Scientist: The target is a DUF4136 domain-containing protein from Hymenobacter, possibly just one domain of it: MKLLLPALALTAAGLTGCISTRTAPLPADGAAQVYFTRLPERPYRELAYVEATGNAFTTRPQLLRKLQQQQARLQGDALVQVRYDFVFWWPHAGAVVVKYQ

The starting design is an 80-residue minibinder: MSEAEIREDFRWLMEGFKPGHLLIRRLRRNGLLPPGLERAVEEFKRDLRAFYRQYPRFKRNAPPEEAEEFERLIREALAQ

How does it sit?

Colleague: The predictions give it no reliable placement on the target. All structures and outcomes here are computed, and none is confirmed by experiment.

Scientist: Do the binder mutations Trp12 to Tyr and Asp47 to Met leave predicted affinity intact?

Colleague: No, it drops. They shrink an aromatic ring in helix 1 and remove a charge in helix 2, but the placement stays uncertain, so contacts cannot explain the decline.

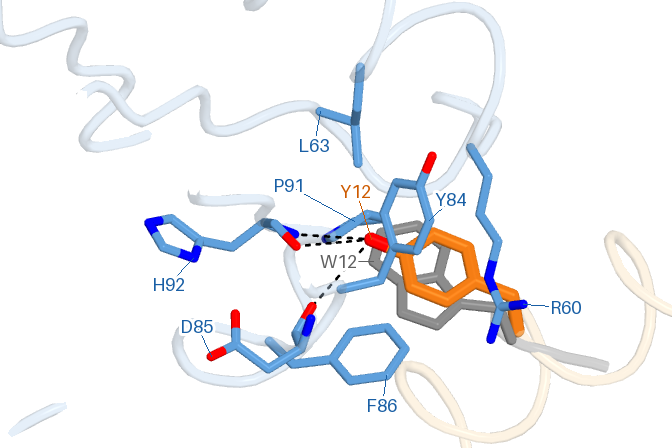
Trp12 to Tyr near target Arg60, Phe86 and Pro91, with the old binder overlaid on the new pose, the old side chain gray, the new orange and target residues blue. Here and below, any dashes link polar atoms that lie close in one sampled model; the discussion ignores those that don't recur across predictions.

Scientist: Would you expect Trp12 to Tyr with Phe44 to Ile to loosen the hold?

Colleague: Yes, it is predicted to loosen. Helix 2 trades a ring for a branched side chain, and the binder remains unsettled.

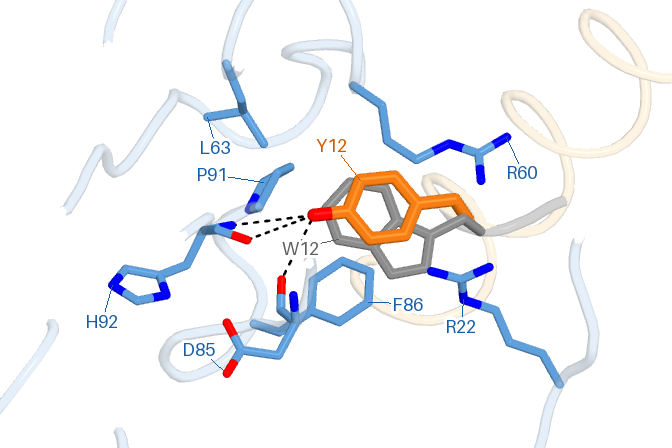
Trp12 to Tyr near target Arg22, Arg60 and Phe86.

Scientist: Would one anticipate weaker predicted binding from Ile24 to Tyr with Asp47 to Trp?

Colleague: Yes, weaker binding is predicted. Adding aromatic bulk to both helices produces no dependable interface.

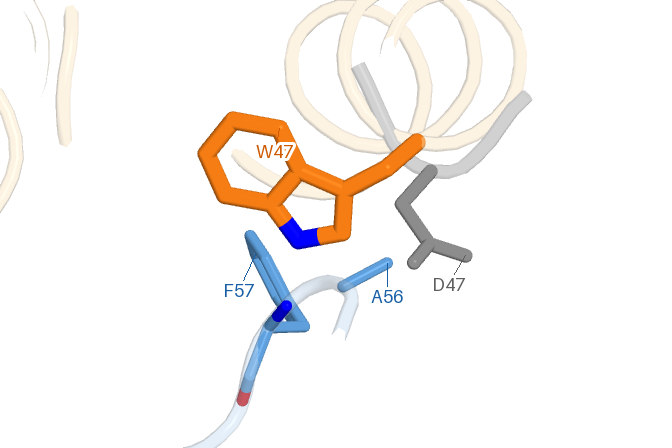
Asp47 to Trp near target Ala56 and Phe57.

Scientist: Were the binder to carry Phe44 to Tyr and Leu48 to Asp, how would it fare?

Colleague: Likely worse than the start. Both make helix 2 more polar, though without a trustworthy pose the cause is unclear.

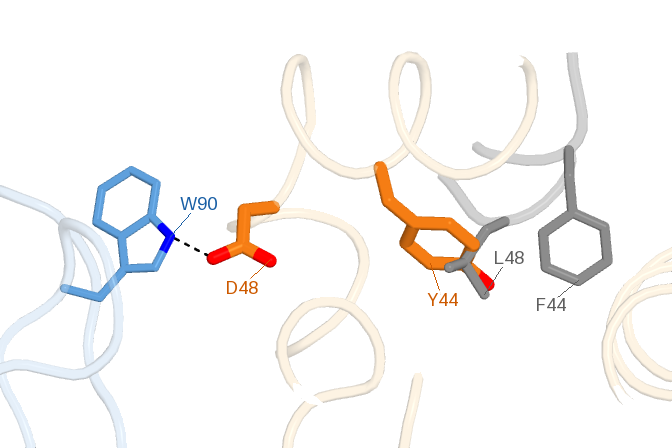
Phe44 to Tyr and Leu48 to Asp, with target Trp90.

Scientist: Should I expect Trp12 to Met with Gly16 to Ile to boost binding?

Colleague: No, expect a decline. Helix 1 loses a ring and gains bulk one turn along, and still finds no clear seat.

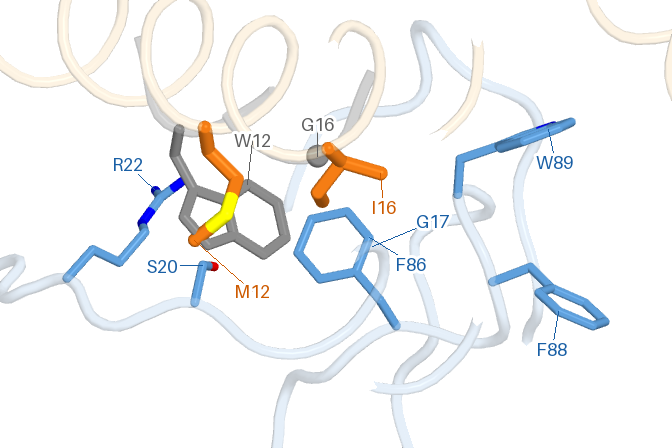
Trp12 to Met and Gly16 to Ile, with target Arg22, Phe86 and Phe88.

Scientist: Is Asp9 to Arg with Leu13 to Gln an upgrade or a downgrade?

Colleague: A predicted downgrade. Helix 1 has a charge reversed and a hydrophobic residue made polar, with no reliable contacts to judge either by.

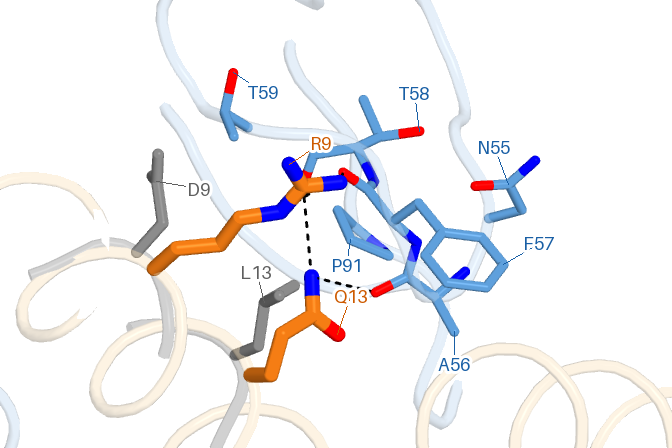
Asp9 to Arg and Leu13 to Gln, with target Phe57, Thr59 and Pro91.

Scientist: Does Trp12 to Phe alone leave predicted affinity intact?

Colleague: No, it falls. The smaller ring leaves the binder's position unresolved.

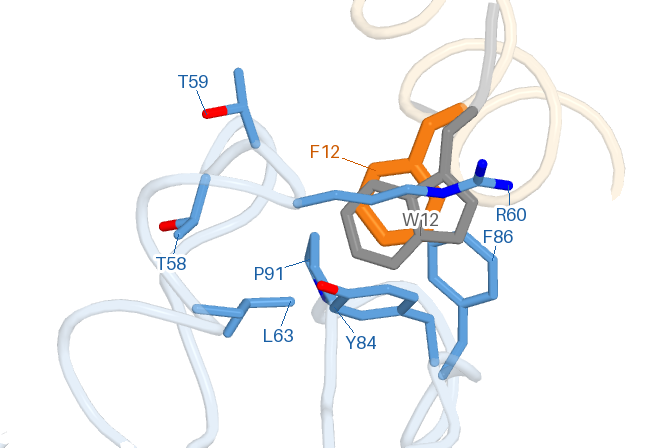
Trp12 to Phe near target Arg60, Tyr84, Phe86 and Pro91.

Scientist: Would you expect Phe51 to Ile to loosen the hold?

Colleague: Yes, a looser hold is predicted. Helix 2 loses an aromatic face, but neither version docks convincingly enough to show why that matters.

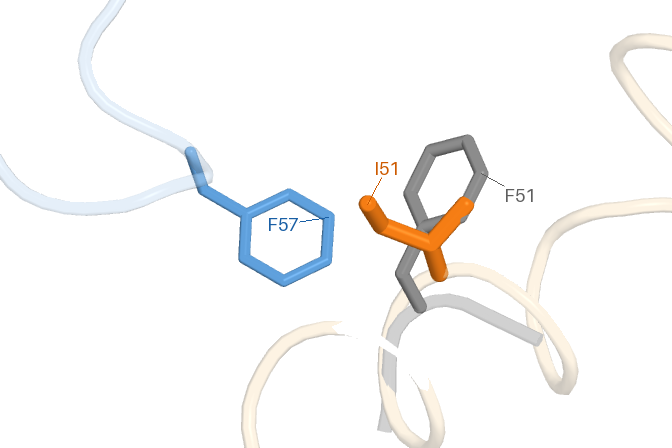
Phe51 to Ile beside target Phe57.

Scientist: Would one anticipate weaker predicted binding from Asp9 to Glu?

Colleague: No, better binding is predicted, and a credible pose appears. Glu9, in helix 1, rests against target Thr59, Arg60 and Pro61, forming a salt bridge with Arg60 and a hydrogen bond to its backbone. Glutamate keeps the charge and adds a methylene, so the extra reach probably makes the difference. This becomes the working design.

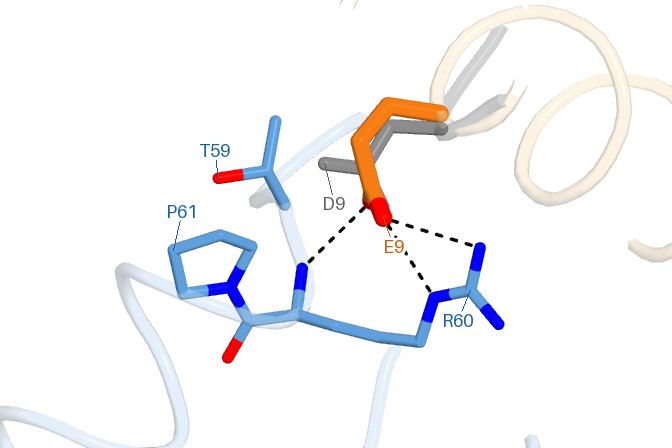
Asp9 to Glu with target Thr59, Arg60 and Pro61.

Scientist: Were the working design to carry Glu8 to Asp and Arg26 to Tyr, how would it fare?

Colleague: Likely better, so both helix 1 mutations are kept. Glu8 lies against target Pro25 and forms a salt bridge with Arg60. Asp8 gives up Pro25, keeps the bridge and adds a backbone hydrogen bond with Arg60. Position 26 has no lasting target contact either way. The shorter acid may suit Arg60 better, but this trial cannot separate the two mutations.

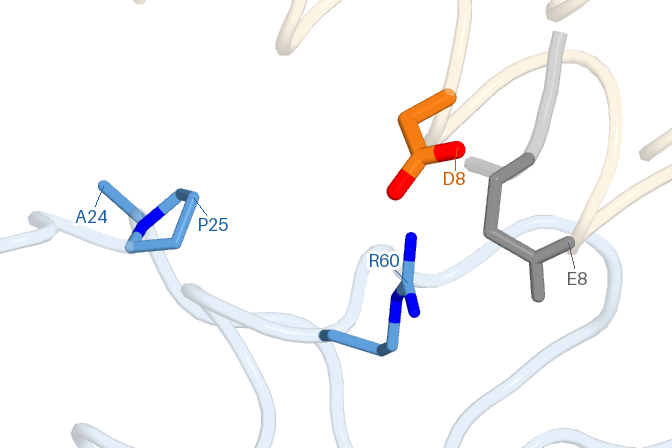
Glu8 to Asp with target Ala24, Pro25 and Arg60.

Scientist: Should I expect Trp12 to Phe with Leu33 to Met to boost binding?

Colleague: No, expect a steep decline. Phe12 touches the same target residues as Trp12: Arg60, Tyr84, Phe86 and Pro91. Loop position 33 makes no consistent target contact before or after. Binder Glu15 gains contact with target Phe86, but Asp8 loses its bridge to Arg60, and binder Phe70 leaves target Phe57. Those losses may contribute, and the working design stands.

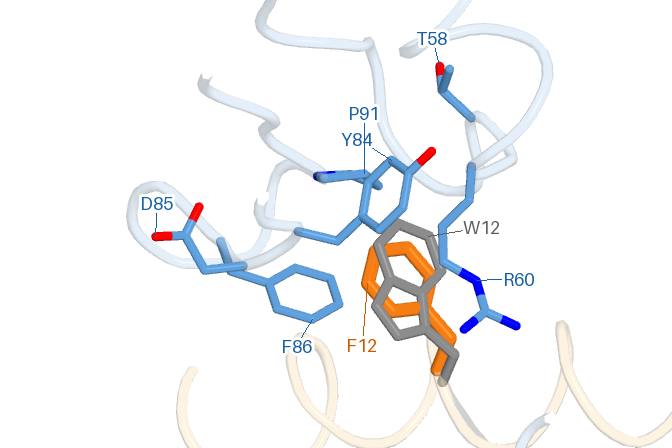
Trp12 to Phe among target Arg60, Tyr84, Phe86 and Pro91.

Scientist: Is Trp12 to Phe with Ala40 to Ile an upgrade or a downgrade?

Colleague: A predicted upgrade, and both are carried forward. Phe12 again keeps the tryptophan's neighbors. In helix 2, Ile40 meets target Trp90 as alanine does, offering the ring more hydrophobic surface. Binder Glu15 gains a salt bridge with target Arg22 and contact with Phe86. Since Phe12 also appears in poorer variants, Ile40 plausibly helps, though it is never tested alone.

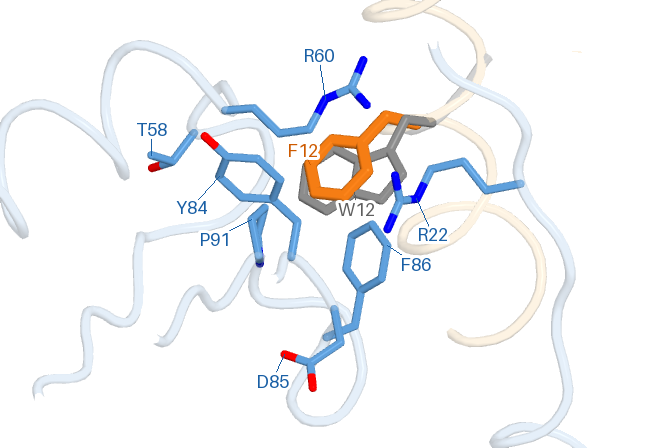
Trp12 to Phe with target Arg22, Arg60, Tyr84, Phe86 and Pro91.

Scientist: Do Leu23 to Arg and Leu73 to Phe leave predicted affinity intact?

Colleague: No, it drops sharply. Leu23, in helix 1, lies against target Phe88, while Arg23 finds no stable partner. Position 73, in helix 3, engages the target in neither form. The pose shifts: binder Ile24 loses target Phe88 and Trp89, and binder Phe17 moves from Phe57 to Trp89. New contacts from Leu13 to target Pro91 and Glu43 to Trp89 apparently cannot compensate.

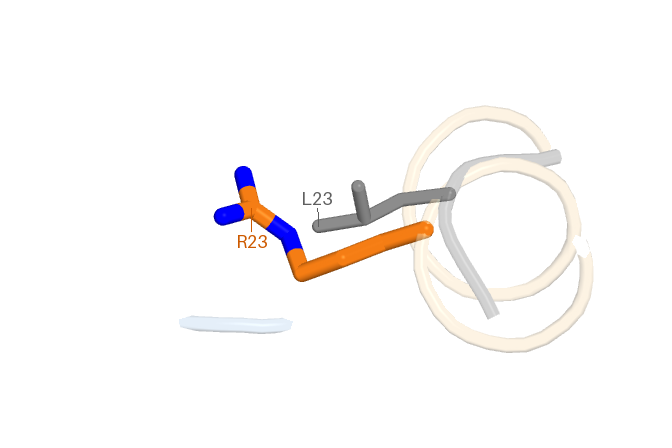
Leu23 to Arg, with no target residue near enough to draw.

Scientist: Would you expect Leu23 to Arg with Arg25 to Lys to loosen the hold?

Colleague: Yes, it is predicted to loosen. Arg23 only grazes target Phe88, and neighboring position 25 makes no steady contribution to the interface with either residue. Glu15 also loses its bridge to target Arg22. The arginine seems to give up leucine's hydrophobic contact for little return here, and the working design keeps Leu23.

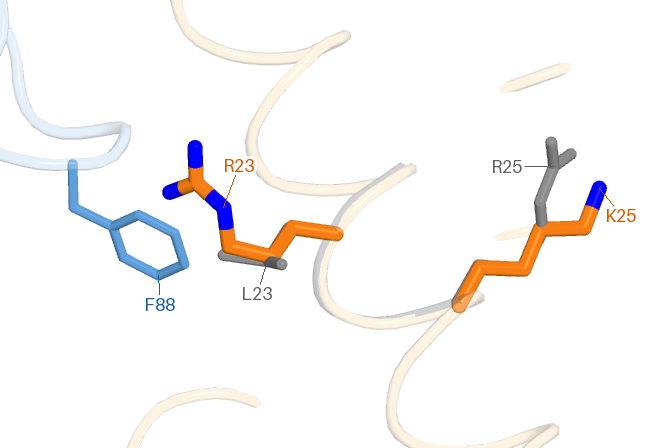
Leu23 to Arg and Arg25 to Lys, with target Phe88.

Scientist: Would one anticipate weaker predicted binding from Pro19 to Val with Leu23 to Arg?

Colleague: No, better binding is expected, and both join the working design. Val19 brushes target Phe86 and Phe88, where proline has no lasting contact. Arg23 now lies against Phe88 and hydrogen-bonds to the backbone of both phenylalanines. The pose shifts, bringing binder Phe17 onto target Ala56 and Trp89, and Ile40 onto Phe88. The Glu15 bridge to Arg22 is lost, as are the contacts of Phe17 with Phe57 and Ile24 with Phe88. Removing proline may let helix 1 adjust so that arginine reaches the target backbone, though Val19's own effect is not isolated.

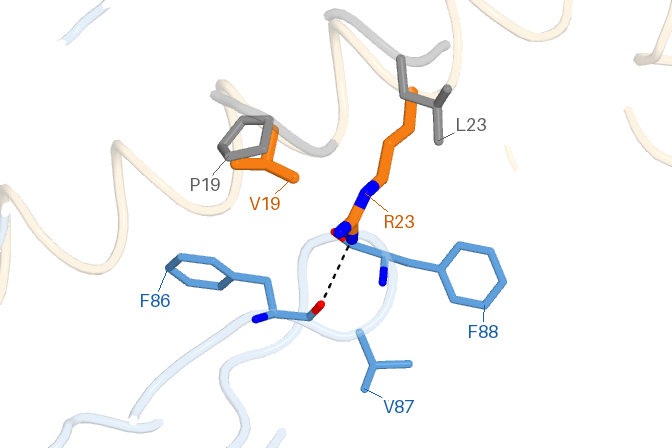
Pro19 to Val and Leu23 to Arg, with target Phe86, Val87 and Phe88.

Scientist: Were the binder to carry Glu43 to Leu, how would it fare?

Colleague: Likely worse than the working design, so Glu43 stays. Both side chains rest against target Trp89 from helix 2, and the pose shifts. Leucine might seem a natural partner for tryptophan, and the contacts do not explain the decline.

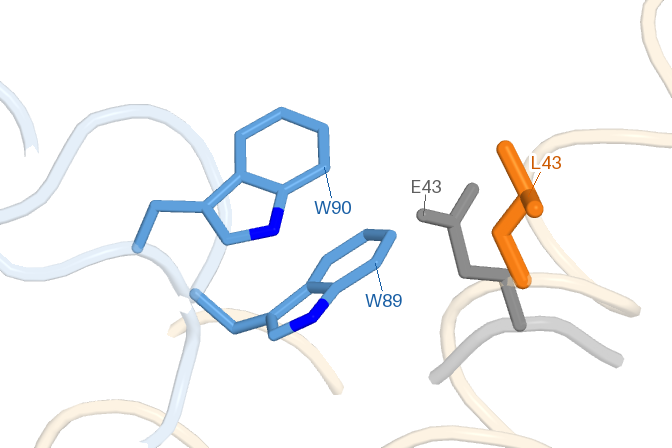
Glu43 to Leu beside target Trp89 and Trp90.

Scientist: Which design is best overall?

Colleague: The one carrying Glu8 to Asp, Asp9 to Glu, Trp12 to Phe, Pro19 to Val, Leu23 to Arg, Arg26 to Tyr and Ala40 to Ile. It is predicted to bind far better than the start, with a confidently modelled interface: MSEAEIRDEFRFLMEGFKVGHLRIRYLRRNGLLPPGLERIVEEFKRDLRAFYRQYPRFKRNAPPEEAEEFERLIREALAQ

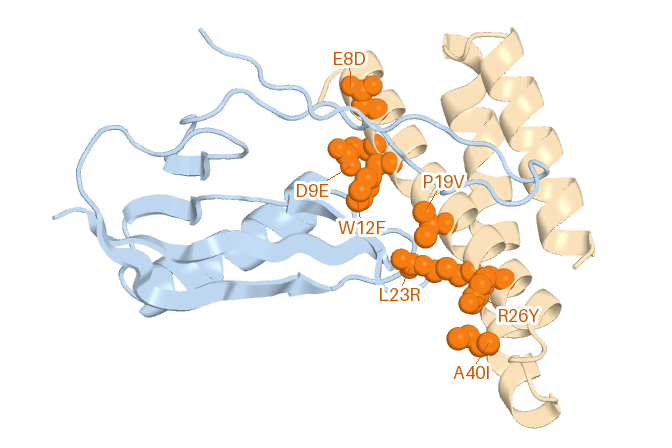
The final complex, with the target pale blue, the binder pale orange and side chains that differ from the start as orange spheres.

Scientist: So what does this target want from a binder?

Colleague: The predictions favor polar anchors around a broad aromatic surface. On helix 1, that means a long acid at 9 for target Arg60, and an aromatic ring at 12 against Arg60, Tyr84, Phe86 and Pro91. Arg23 bonds to the backbone of Phe86 and Phe88, but is favored only alongside Val19. Glu15 lies against Arg22 and Phe86.

Hydrophobic side chains supply much of the rest: binder Leu13, Ala50 and Phe51 cover target Phe57, while Phe17, Ile40 and Phe44 gather around Trp89. That tryptophan also takes polar partners, touching Glu43 and hydrogen-bonding with Asp47.

The predictions argue against shortening Glu9, putting leucine at 43, or introducing Arg23 while Pro19 remains. Variants replacing Phe44, Asp47 or Phe51 also fare worse, though only in the unsettled starting design, and mostly alongside another mutation.